# Shaping a minibinder against a Sphingomonas adhesin-like protein

Our target is a surface-adhesin protein E-like domain-containing protein from Sphingomonas. Here is its sequence, which may cover just one domain: MRPIWMLIAVLAMPAAAAAPMPRWAAVGTGAGGGAIEIDRASLTWRAQQRVWWRIRYVPAKRDGTVEERHLELIDCRSGESAVIETVSLNGAGQVIANQRDGEELAMQRINPPTPGTTGETVVEGACRLRPPPPPPPRKRR

We start from this 64-residue minibinder: MMTFEEKIEKAERQFANQIWPLLMIYDAGGLPDAFANGDFRDDLKKIVNYFSDKFKQIIEEAKQ

The site combines strands and loops. The binder's first helix lies across target strands carrying W53, H70, V83, Q99 and D101, and reaches R109 nearby. The target's proline-rich stretch from N111 to T118 meets both the first and third helices, and a small target turn around A31 also meets the third.

The structures are predictions, and every change in binding is a computer model's judgment of them, with nothing measured. Each variant is made from the best design so far, the incumbent, and compared with it.

## Along the proline-rich loop

We begin in the binder's third helix with F51Y, where the phenylalanine only grazes target T114. The variant is a better predicted binder and becomes the incumbent. Tyrosine keeps the ring and adds a hydroxyl, and it brushes target N111 as well as T114. A polar tip may suit these polar neighbours, though such light contacts offer little explanation.

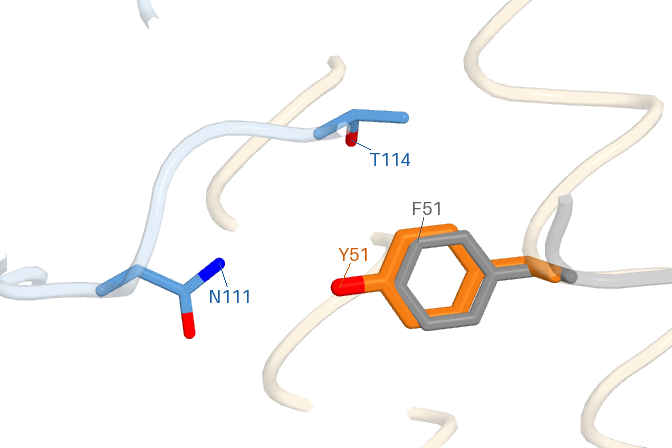
F51Y beside target N111 and T114, with the old side chain gray, the new one orange and target residues blue. Dashes in these pictures mark polar contacts in a single prediction; the text counts only contacts that most of the models share.

One helical turn away, I47Y replaces an isoleucine that rests against target T114. This one ranks lower, so I47 stays. The tyrosine makes only glancing contact with T114, and in the first helix Q18 loses its hydrogen bond to the T114 backbone while W20 loses its bond to target D101. Probably the ring is too bulky here and disturbs the neighbouring helix's fit.

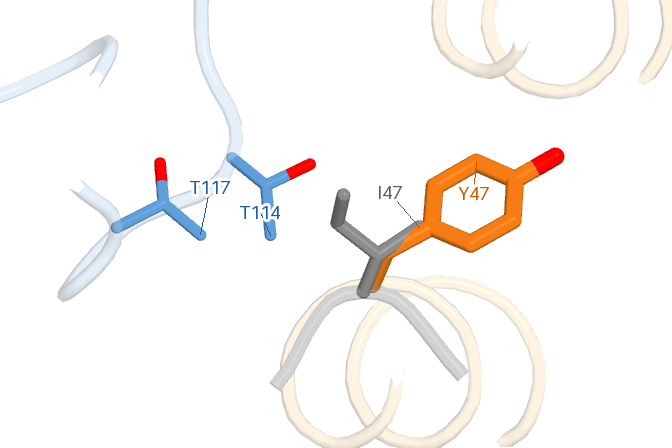
I47Y with target T114 and T117.

Y51V puts a small, branched side chain in place of the tyrosine that skims target N111 and T114. The result is a far poorer predicted binder, and we keep Y51. The model finds no reliable placement for this variant. Since both aromatic residues do better while hardly meeting the target, the ring may matter for holding the binder's own helices in shape.

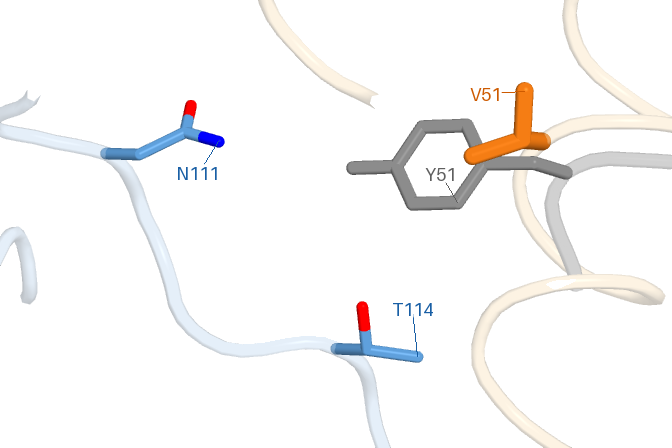
Y51V with target N111 and T114.

Next door, Y50S replaces a tyrosine that lies against target T114 and P115. It ranks far lower and is set aside. There is no trustworthy complex to inspect, but aromatic rings often stack well on proline, and serine is presumably too small to cover that surface.

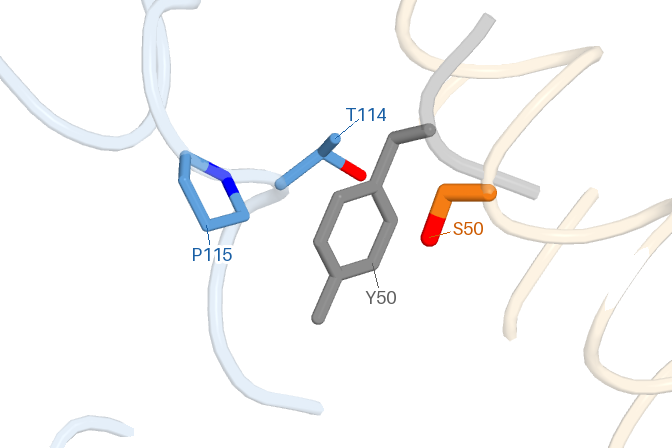
Y50S with target T114 and P115.

Now we cross to the first helix for Q18I. The glutamine sits against target P113 and hydrogen-bonds to the backbones of P112 and T114 and to the T114 side chain. The ranking hardly moves, and Q18 remains. Isoleucine only brushes target N111, P112 and T114. Elsewhere, binder W20 loses its contacts with target D101 and R109, while binder P21 gains packing against R109 and binder I25 against target T86. Those gains may offset the missing hydrogen bonds.

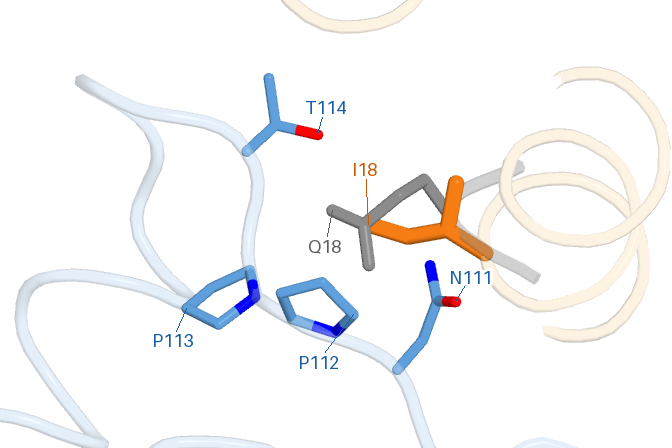
Q18I with target N111, P112, P113 and T114.

With Y50I, the binder's ring over target T114 and P115 gives way to a branched hydrocarbon. Predicted binding is far poorer, so the tyrosine stays. As with serine, no dependable docking emerges. Together, the two variants suggest that this position needs a broad ring, or perhaps its hydroxyl, and that hydrophobicity alone is insufficient.

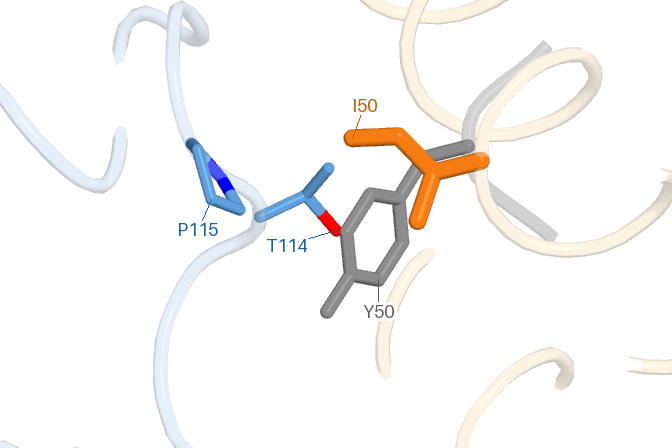
Y50I with target T114 and P115.

## Where the loop meets the strands

W20Y changes a first-helix tryptophan that hydrogen-bonds to target D101 and leans on both D101 and R109. The variant ranks higher, and we carry it forward. Tyrosine makes the same kinds of contact with the same partners, so the contacts don't explain the gain. Its smaller ring may simply fit more comfortably.

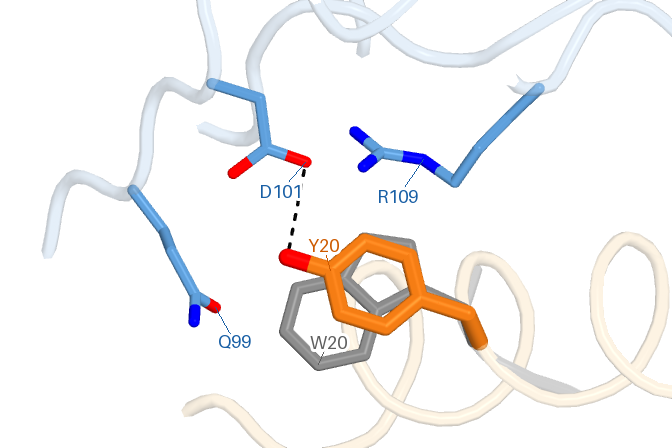
W20Y with target Q99, D101 and R109.

Q18E swaps an amide for a carboxylate on the binder residue that engages target P112, P113 and T114. This variant ranks about level with the incumbent, which keeps its place. Glutamate loses the bond to the P112 backbone, as expected of a group with no hydrogen to donate. It still nestles against P113 and bonds to T114 through both backbone and side chain, which seems to be enough.

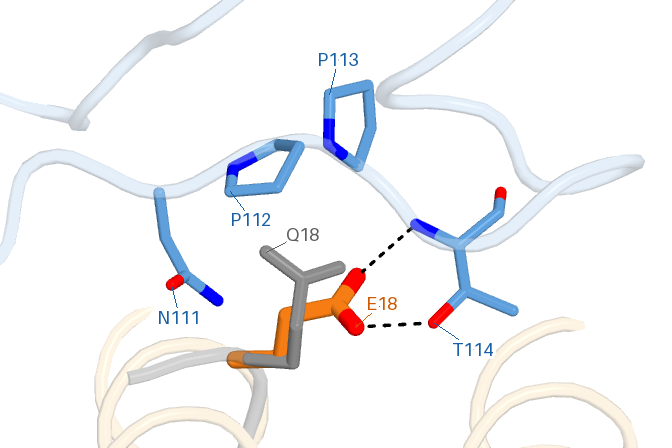
Q18E with target N111, P112, P113 and T114.

P21Q replaces a proline within the first helix, where it rests on target V83. We get a better predicted binder, and a new incumbent. The glutamine hydrogen-bonds to target E72 and the V83 backbone while lying against A82 and V83. Nearby, binder M24 trades contact with target E85 for a backbone hydrogen bond to T86, and binder Y26 settles against target I55. The likely benefit is an amide that reaches polar groups on the strands, although removing a proline could also steady the helix.

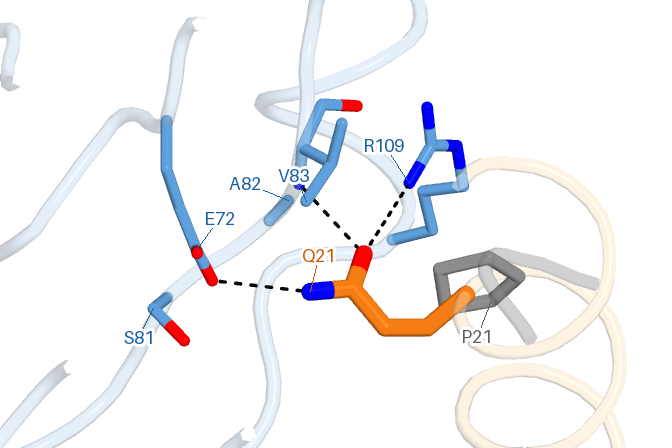
P21Q with target E72, S81, A82, V83 and R109.

## Across the strands and their borders

In a binder loop, N37G removes an asparagine that just reaches target Y57. Predicted binding is essentially unchanged, and the mutation is not kept. Glycine has no consistent contact with the target, and binder D43 loses some packing against target T118. Apparently neither contact contributes much in this design.

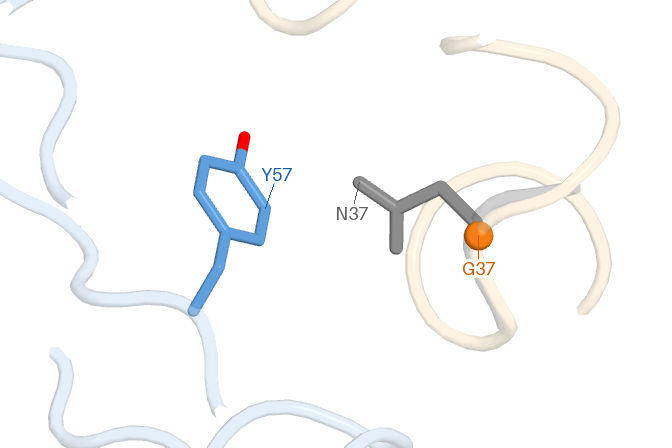
N37G with target Y57.

Toward the end of the first helix, Y26L replaces a tyrosine that touches target I55 and hydrogen-bonds to T118. The variant is a poorer predicted binder, so Y26 is retained. Leucine makes neither contact, though its backbone bonds to target K61. Tyrosine probably suits the spot because it offers both a ring for a hydrophobic neighbour and a hydroxyl for a polar one.

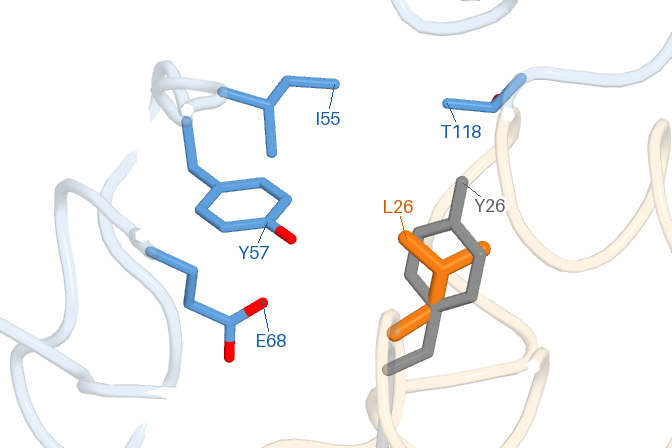
Y26L with target I55, Y57, E68 and T118.

A turn earlier, L23H alters a leucine in faint contact with target Q99. The two designs rank about equally, and we stay with leucine. Histidine does press against Q99 and hydrogen-bond to it. Binder M24 also gains contact with target I84, and binder D33 bonds to the backbone of target R62. New hydrogen bonds may do little more than replace bonds to water.

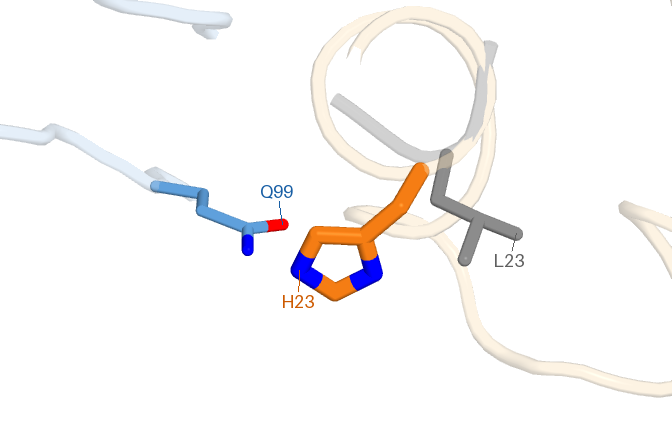
L23H with target Q99.

Q18M puts a flexible, nonpolar chain where the binder's glutamine bonds to target P112 and T114 and touches P113. It ranks far lower, leaving the incumbent in place. The binder shifts on the target, and methionine finds no lasting partner. Binder Q14 and N17 lose contacts with target N111 and R109, respectively, while binder Q21 moves over to target N111, P112 and P113. Lost hydrogen bonds cannot be the whole story, because isoleucine was tolerated here. The shift is the likelier cause, though the contacts don't tell us why methionine brings it about.

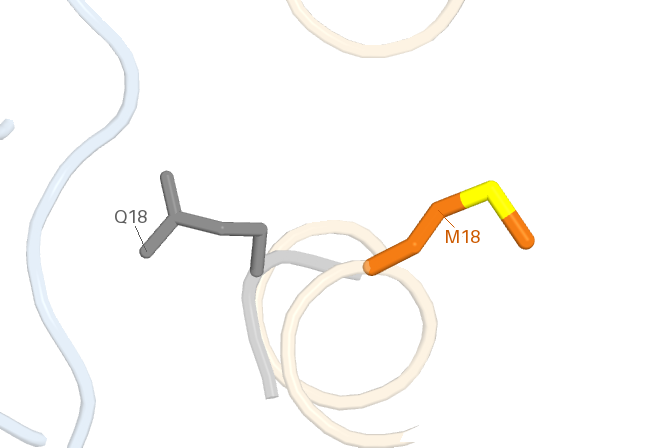
Q18M, with the old binder laid onto the new pose and no target residue close enough to draw.

## The small turn and the D101 patch

In the third helix, D39A trims an aspartate that sits against target G30 and hydrogen-bonds to the backbones of A31 and G32. There is no appreciable change in rank, and D39 stays. Alanine keeps only a light touch on A31. Perhaps the aspartate's bonds roughly repay the cost of taking its charge out of water, leaving little to lose.

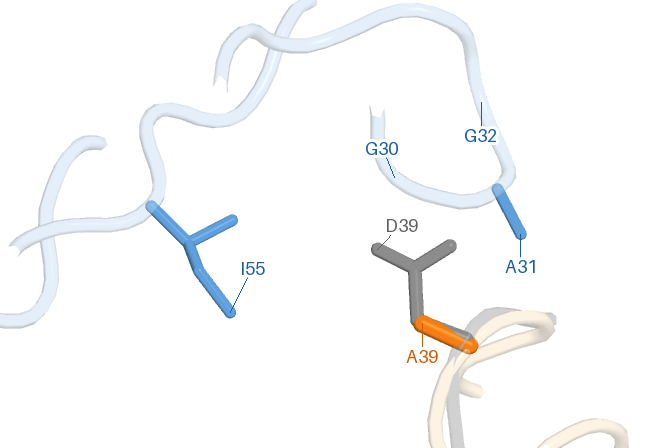
D39A with target G30, A31, G32 and I55.

Y20R brings a positive charge to the first helix, where tyrosine bonds to target D101 and lies against D101 and R109. It is about as good a predicted binder as the incumbent, so we keep Y20. Arginine runs alongside R109 and forms no salt bridge with D101. Since tryptophan made the D101 hydrogen bond and ranked below tyrosine, that bond seems not to decide this position.

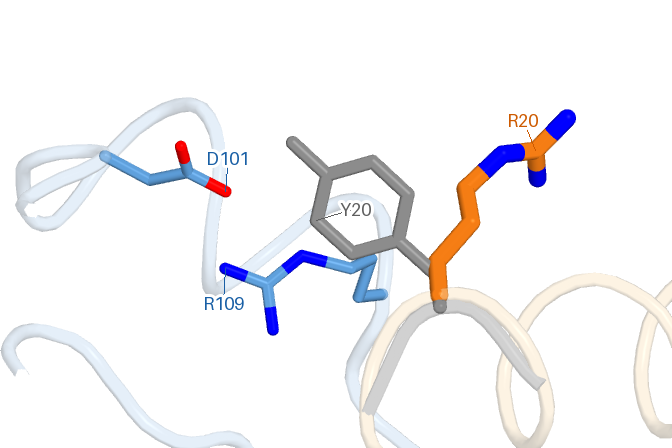
Y20R with target D101 and R109.

G38P changes a glycine at the start of the third helix, in slight contact with target A31. This variant ranks higher and takes over as the incumbent. Proline fits against target G32, while the backbones of binder L23 and M24 gain hydrogen bonds to target Q99. Proline is often comfortable at the beginning of a helix, and here it may both stiffen the binder and supply a small packing surface.

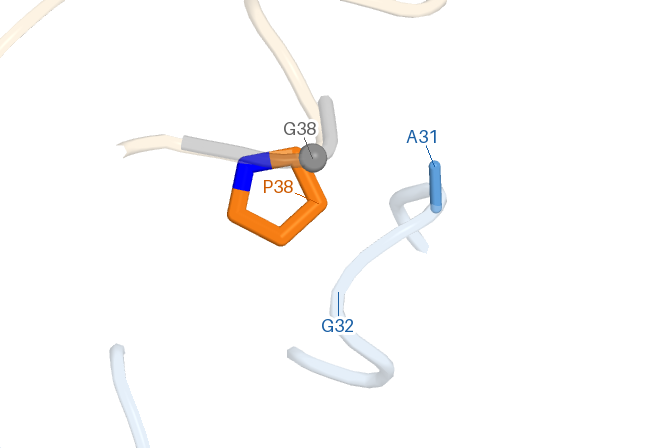
G38P with target A31 and G32.

## The whole interface

The best design overall carries W20Y/P21Q/G38P/F51Y and is a far better predicted binder than the start, with a confidently modelled interface. Its sequence is: MMTFEEKIEKAERQFANQIYQLLMIYDAGGLPDAFANPDFRDDLKKIVNYYSDKFKQIIEEAKQ

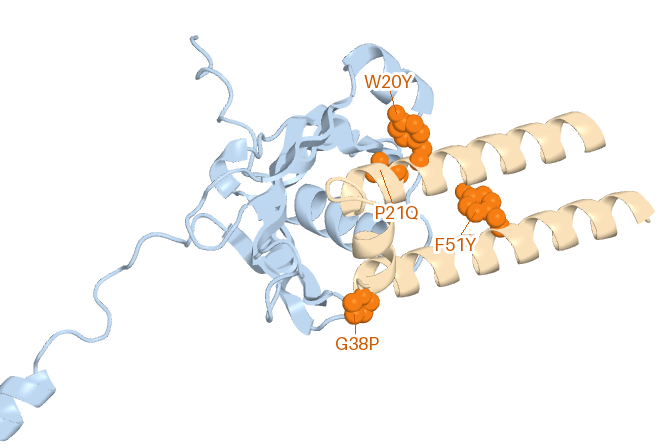
The whole final complex, with the target pale blue, the binder pale orange and side chains that differ from the start as orange spheres.

So what does this target want? Along its proline-rich loop, the predictions favor tyrosine at binder position 50 over target T114 and P115, with another tyrosine at 51 and a compact isoleucine at 47. Glutamine at binder position 18 bonds to that loop, although glutamate and isoleucine rank similarly.

On the strands, they favor glutamine at binder position 21, reaching target E72 and the V83 backbone, and tyrosine at 26, linking target I55 and T118. At binder position 20, beside target R109, tyrosine does well and arginine is comparable. At the small turn, proline at binder position 38 is preferred to glycine, while the substitutions tried at 23, 37 and 39 make little difference.

The predictions argue against losing the binder's rings at 26, 50 or 51, putting a bulky ring at 47, or placing methionine at 18.